Biochemist: The target is a short chain dehydrogenase-like proteobacteria domain-containing protein from Novosphingobium: MLVPVGPLPDDPLQAAARFHGEVLPGLLAHLEQAGDHLTLVFDPASFPHEDWRRAAIATLARERTPVRINAIAGDDPAALAATAHYIAHAPGLTGQYLIVAPD

The starting nanobody, numbered sequentially, is: QVQLQESGGGLVQAGGSLRLSCAASGSISSFNVDDWDRQAPGKQRELVATIIGADATSYADSVKGRFTISRDNAKNTVYLQMNSLKPEDTAVYYCNAVYYSSDRPNDLYWGQGTQVTVSS

Structural biologist: All structures and binding effects here are model predictions, so experiments might show otherwise.

Biochemist: Would a mutant with V33A, D35N and Y59K hurt the nanobody's grip?

Structural biologist: Yes, predicted binding weakens greatly. In the starting binder's CDR1, Val33 rests against the target's Leu2 and Pro4, and Asp35 hydrogen-bonds to Leu2's backbone. Tyr59 in CDR2 grazes target His85. The mutant has no reliable docking position, so I can't separate the substitutions.

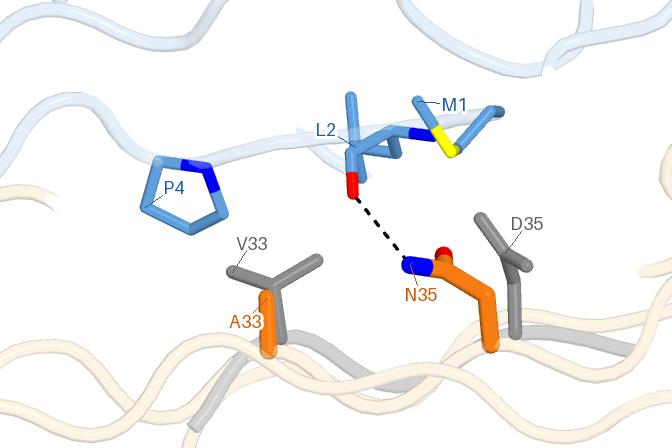
V33A and D35N near target Met1, Leu2 and Pro4, with old side chains gray, new ones orange and target residues blue. Dashes in these pictures mark polar contacts in a single prediction; the text follows the consensus of the predictions, so the two can differ.

Biochemist: What is the expected outcome of D35F with Y100H?

Structural biologist: Probably diminished binding. The binder's Tyr100, in CDR3, lies along target Pro4, Gly6 and Pro7 and hydrogen-bonds to Gly6's backbone. Again the model can't place the mutant. Both mutants replace Asp35, hinting that its carboxylate matters, so the starting design stays.

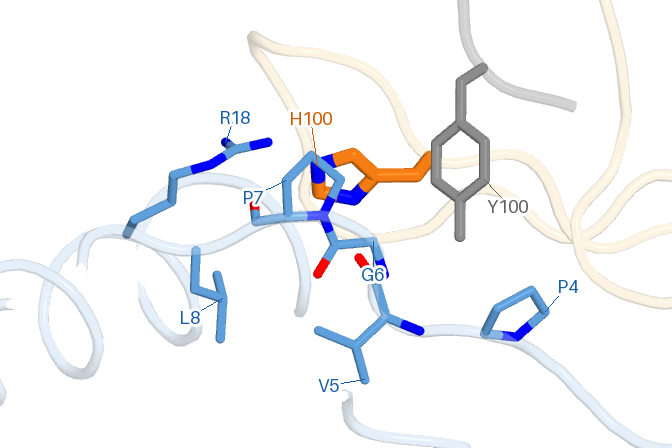
Y100H, overlaid on the earlier design's pose, near target Pro4, Gly6 and Pro7.

Biochemist: Is S58A, in CDR2, predicted to strengthen or weaken binding?

Structural biologist: To strengthen it, making this the best design so far. Like serine, alanine meets Ala81 and His85 on a target helix and makes a backbone hydrogen bond with His85, so the hydroxyl seems dispensable. Elsewhere, the binder's Pro105 gains contact with target Glu22 and Val23.

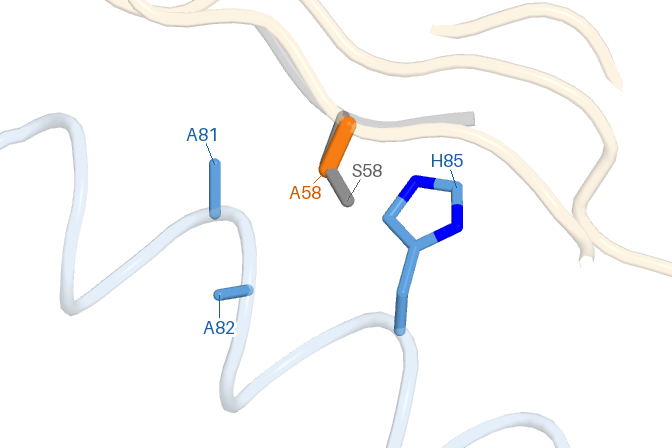
S58A beside target Ala81, Ala82 and His85.

Biochemist: Is combining A58Y, R104W and N106F deleterious?

Structural biologist: Yes, in the prediction. Tyr58 adds target Ala82, and in CDR3 Trp104 reaches Glu22 and Val23, whereas arginine only brushed Arg18. Phe106 trades a hydrogen bond to Pro4's backbone for contact with Val3, Val5 and Val23. But the binder's framework residues Gln44 and Arg45 lose target Asp36 and Gln33, so the added bulk may shift the fit.

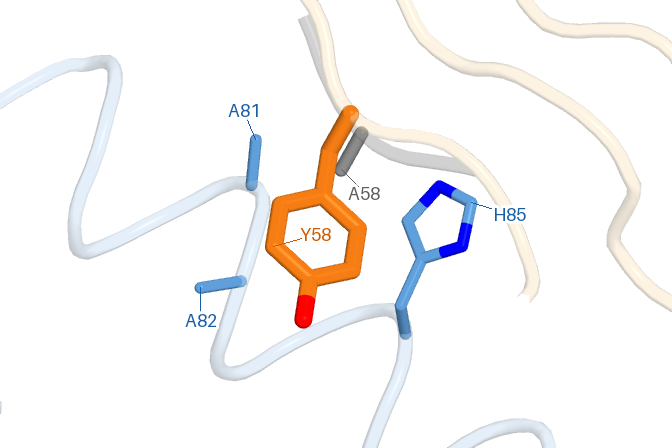
A58Y beside target Ala81, Ala82 and His85.

Biochemist: True or false: P105I, in CDR3, strengthens binding.

Structural biologist: False; predicted binding is essentially unchanged. Isoleucine keeps proline's contact with target Val23 and exchanges Glu22 for Arg18, apparently an even trade.

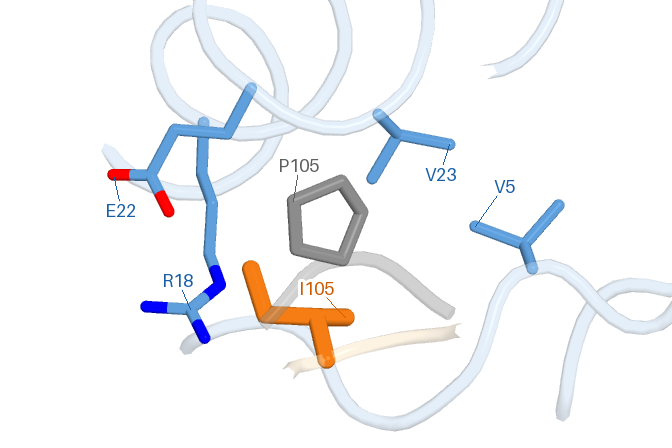
P105I near target Arg18, Glu22 and Val23.

Biochemist: Would P105L hurt the grip?

Structural biologist: No, predicted binding holds steady. Leucine only skims target Val5 and Val23, so proline's closer fit against that helix seems to count for little. The S58A design remains the best so far.

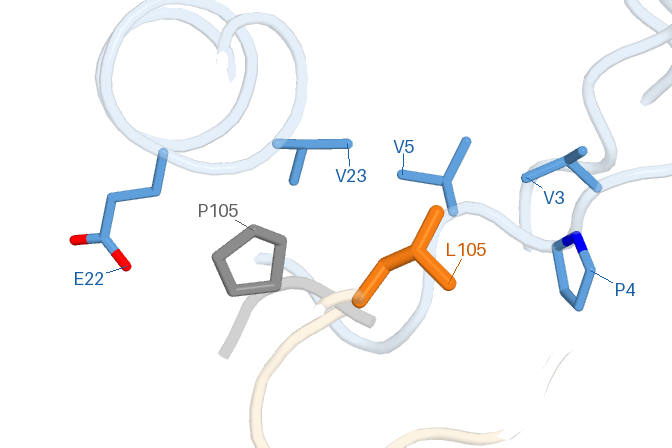
P105L near target Val5, Glu22 and Val23.

Biochemist: What do you expect from A56W, Y59S, R104Y and L108I together?

Structural biologist: Probably much weaker binding. The binder's Ala56, in CDR2, sits against target Pro77 and Ala78, and Leu108, in CDR3, against Val3, Leu27 and His30. Tyr59 and Arg104 are peripheral. Tryptophan could crowd the helix, or isoleucine's branching could disturb CDR3, but no dependable complex emerges to tell us.

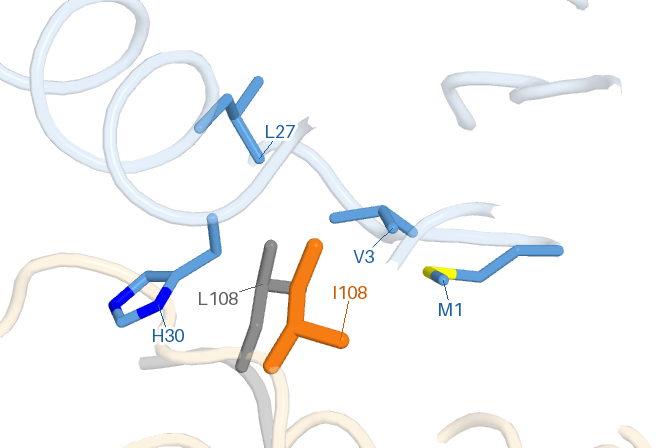
L108I among target Met1, Val3, Leu27 and His30.

Biochemist: Are A56M and A58N together predicted to strengthen or weaken binding?

Structural biologist: To weaken it sharply, leaving the docking uncertain. Both binder alanines lie against the target helix running from Pro77 through His85. I infer that larger side chains fit poorly at one or both positions.

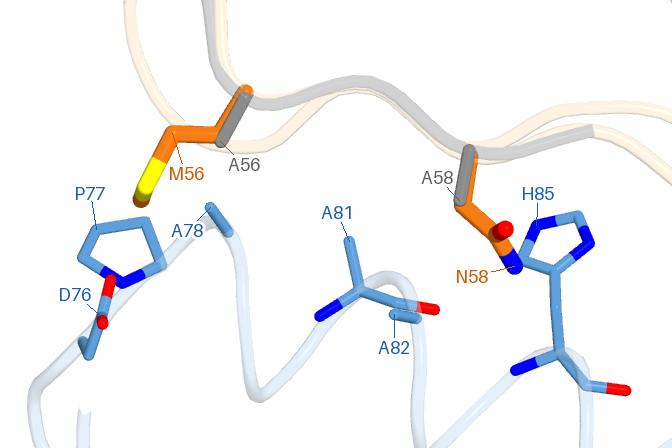
A56M and A58N, overlaid on the earlier design's pose, near target Pro77, Ala78, Ala81 and His85.

Biochemist: Is a mutant with F31S, I52L and Y100R deleterious?

Structural biologist: No, it is predicted to be advantageous and becomes the best design so far. In CDR2, Leu52 keeps isoleucine's nonpolar contacts with target Pro77, Leu80 and Ala81. Positions 31, in CDR1, and 100 let go of Leu80 and Gly6, respectively. Meanwhile, the binder's Asn32 gains target Pro4, and framework Glu46 hydrogen-bonds to His89. Those gains may help, but no substitution can take sole credit.

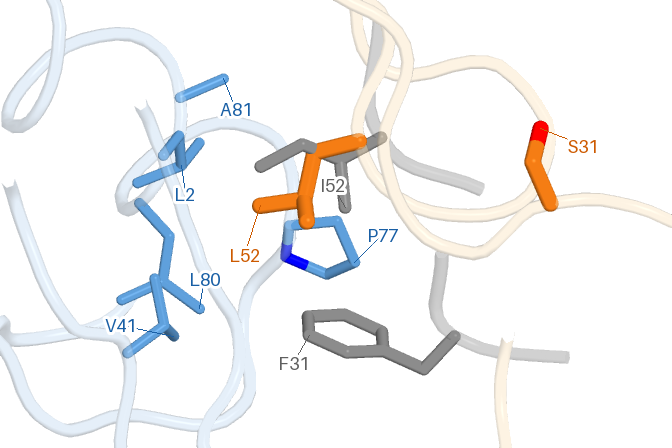
I52L and F31S near target Pro77, Leu80 and Ala81.

Biochemist: True or false: A56G, P105I and D107Y together strengthen binding.

Structural biologist: False; predicted binding gets far weaker. Gly56 loosens alanine's contact with target Pro77 and Ala78, Ile105 leaves Glu22 and Val23, and CDR3 position 107 finds no lasting partner as either residue. The framework also loses hydrogen bonds to target Gln33 and His89. Alanine's methyl may help seat CDR2, although this mutant doesn't isolate it.

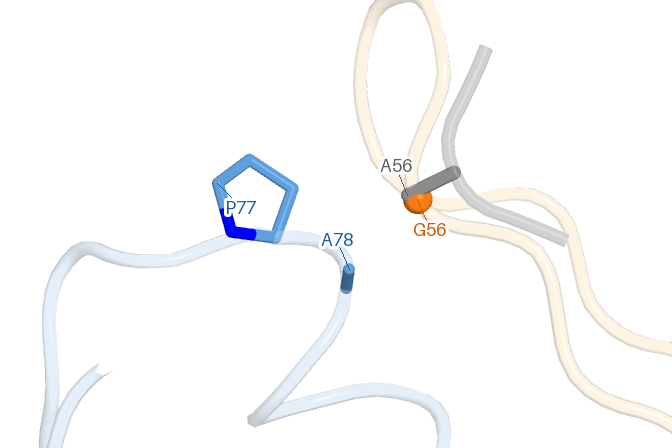
A56G beside target Pro77 and Ala78.

Biochemist: Would V33A with L108P hurt the grip?

Structural biologist: No, predicted binding improves, and both carry forward. Ala33 keeps target Pro4 but releases Leu2, and Pro108 touches Met1 and Val3 more lightly than leucine. The binder's Leu52 now reaches Leu2, while Asn106 and Arg45 gain backbone hydrogen bonds with target Val5 and Asp36. Smaller side chains may let the binder settle against the target's first strand. Evidently, V33A isn't harmful in every combination.

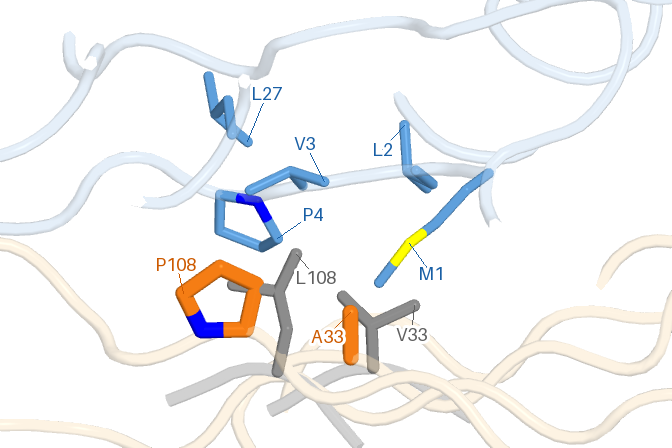
L108P and V33A near target Met1, Leu2, Val3 and Pro4.

Biochemist: What is the expected outcome of R104G?

Structural biologist: Probably unchanged binding. Arginine and glycine both merely graze target Pro7 and Glu22, so the positive charge seems to contribute little.

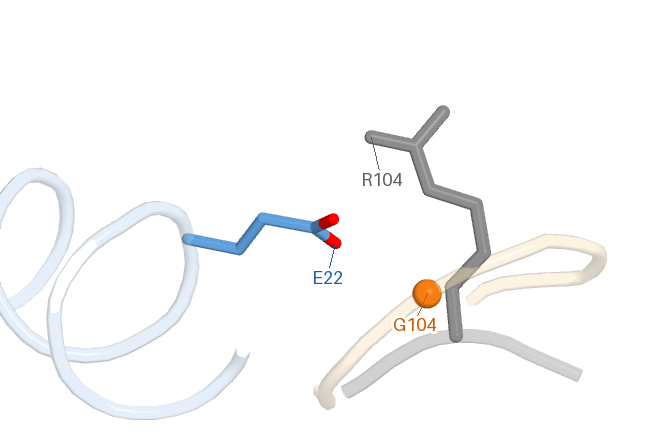
R104G near target Glu22.

Biochemist: Is N32K with D107Y predicted to strengthen or weaken binding?

Structural biologist: Neither; it stays about the same. Unlike aspartate, Tyr107 lies against target Gly26 and His30 and hydrogen-bonds to the histidine. But CDR1's Lys32 loosens asparagine's hold on Pro4, and the binder's Asn106 loses its bond to Val5. These effects may cancel, and neither substitution is kept.

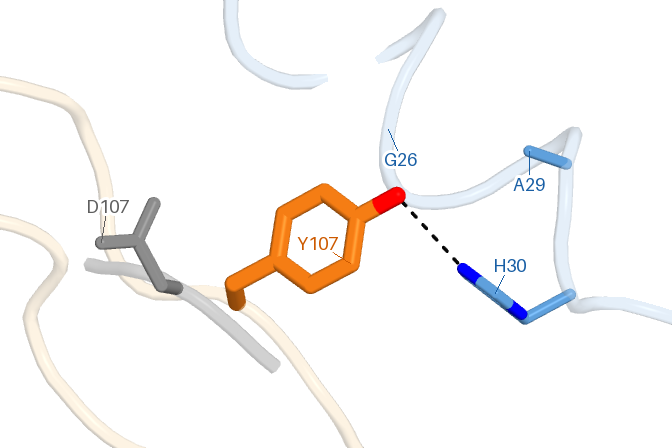
D107Y beside target Gly26, Ala29 and His30.

Biochemist: Is combining A54K, R104G, P105I and D107Y deleterious?

Structural biologist: No, the model finds it advantageous, and all four carry forward. Tyr107 again covers target Gly26 and His30, where glycine plausibly leaves room for a ring, and the binder's Pro108 now nestles against Met1, Leu27 and His30. Ile105 retains Glu22 and Val23, Gly104 hardly engages, and CDR2 position 54 stays unengaged. Some CDR1 and framework contacts disappear. Since P105I and D107Y also appeared in a much weaker mutant, context seems important.

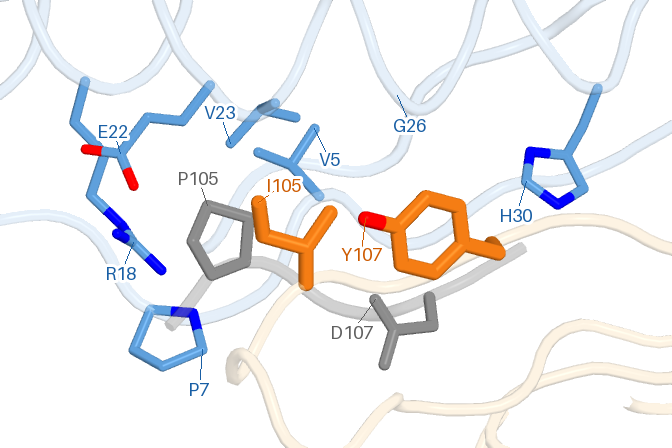
P105I and D107Y near target Glu22, Val23, Gly26 and His30.

Biochemist: True or false: T50G, in CDR2, strengthens binding.

Structural biologist: False; predicted binding is essentially unchanged. Threonine's hydrogen bond and close contact with target His85 go, as does the backbone bond from the binder's Ala58. The contacts don't explain why that costs so little. Thr50 stays.

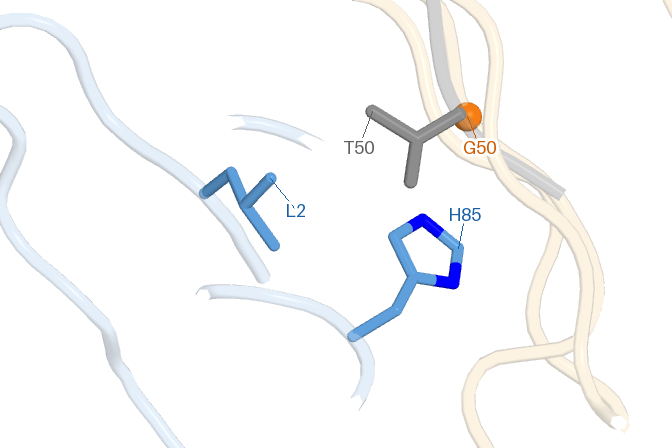
T50G near target Leu2 and His85.

Biochemist: Would Y107R hurt the grip?

Structural biologist: No, predicted binding holds steady. Arginine gives up target His30 and only brushes Gly26, while the binder's Asn106 picks up Val5. Tyrosine stays, but its ring appears nonessential.

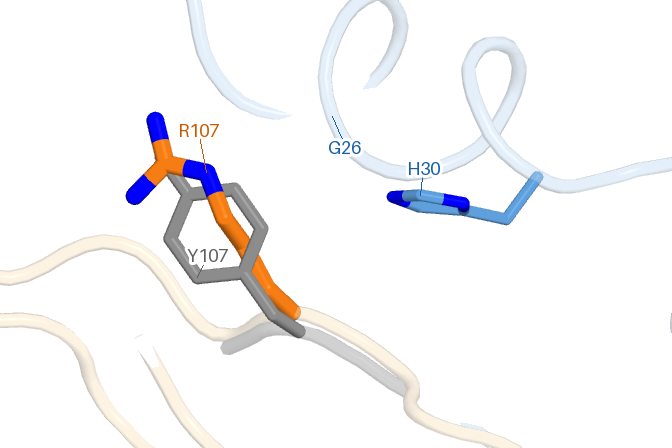
Y107R beside target Gly26 and His30.

Biochemist: What is the expected outcome of A33I?

Structural biologist: Probably diminished binding. Isoleucine adds target Leu2 to alanine's Pro4 contact, but the binder's Leu52 loses Leu80 and Ala81. Extra bulk against the strand may pry CDR2 from the helix, consistent with the earlier gain when Val33 shrank.

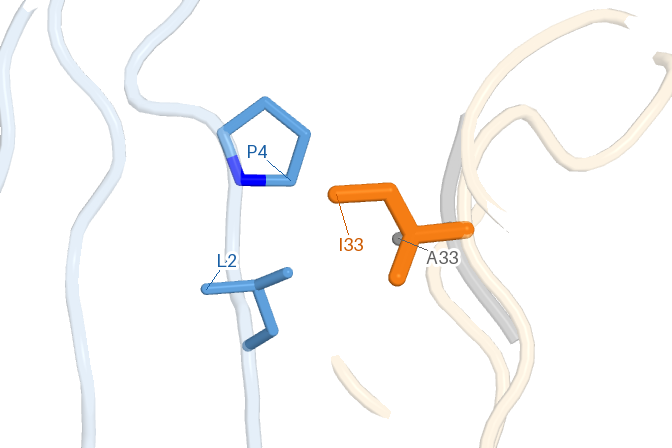
A33I beside target Leu2 and Pro4.

Biochemist: Is Y107M with P108K predicted to strengthen or weaken binding?

Structural biologist: To weaken it greatly. Met107 keeps target His30 but loses Gly26. Lys108 abandons Leu27 and His30 for Val3 and a hydrogen bond to Leu2's backbone. The binder's Arg45 and Asn96 also lose target Asp36 and Met1. Because position 107 tolerates arginine, I suspect the flexible, charged lysine in a largely nonpolar site, though it isn't isolated.

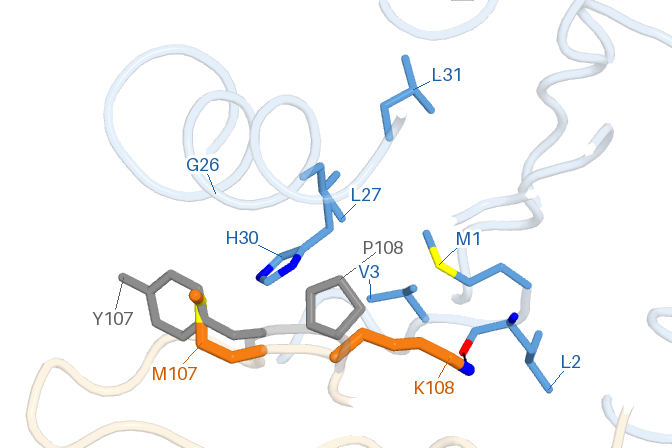
P108K and Y107M near target Leu2, Val3, Leu27 and His30.

Biochemist: Which design is best overall?

Structural biologist: The one carrying F31S, V33A, I52L, A54K, S58A, Y100R, R104G, P105I, D107Y and L108P. It has a confidently modelled interface and far better predicted binding than the start: QVQLQESGGGLVQAGGSLRLSCAASGSISSSNADDWDRQAPGKQRELVATILGKDATAYADSVKGRFTISRDNAKNTVYLQMNSLKPEDTAVYYCNAVYRSSDGINYPYWGQGTQVTVSS

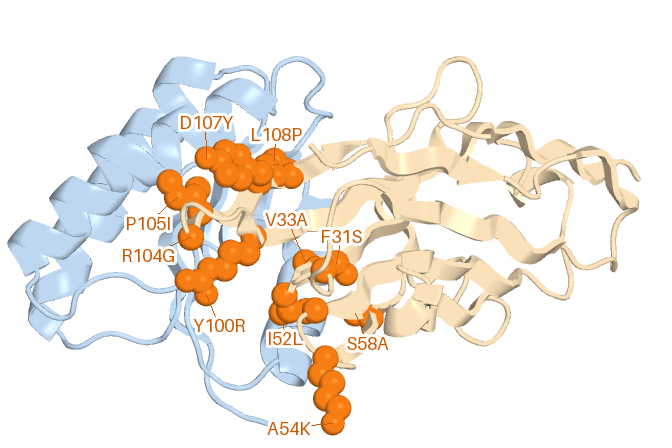
The final complex, with the target pale blue, the binder pale orange and side chains that differ from the start as orange spheres.

Biochemist: What does this target want from a binder?

Structural biologist: The predictions favor a close fit across three surfaces. Along the target's first strand, they favor a small binder residue at 33 against Pro4, with Val98 covering Val3 and Pro4. Asp35 and Asn106 hydrogen-bond to that strand's backbone and look worth keeping.

Against the target helix from Pro77 to His89, they favor alanines at binder positions 56 and 58, with aliphatic Leu52 and framework Leu47 alongside. At the helix from Glu22 to His30, they favor compact, nonpolar Pro108, flanked by Tyr107 and framework Trp110. Positions 50, 104, 105 and 107 tolerate the single substitutions tried.

Avoid isoleucine at 33. Be wary of replacing Asp35 or Ala56, enlarging Ala58 or putting lysine at 108, though that evidence comes from combined substitutions. A larger side chain that gains contacts locally can cost the fit elsewhere.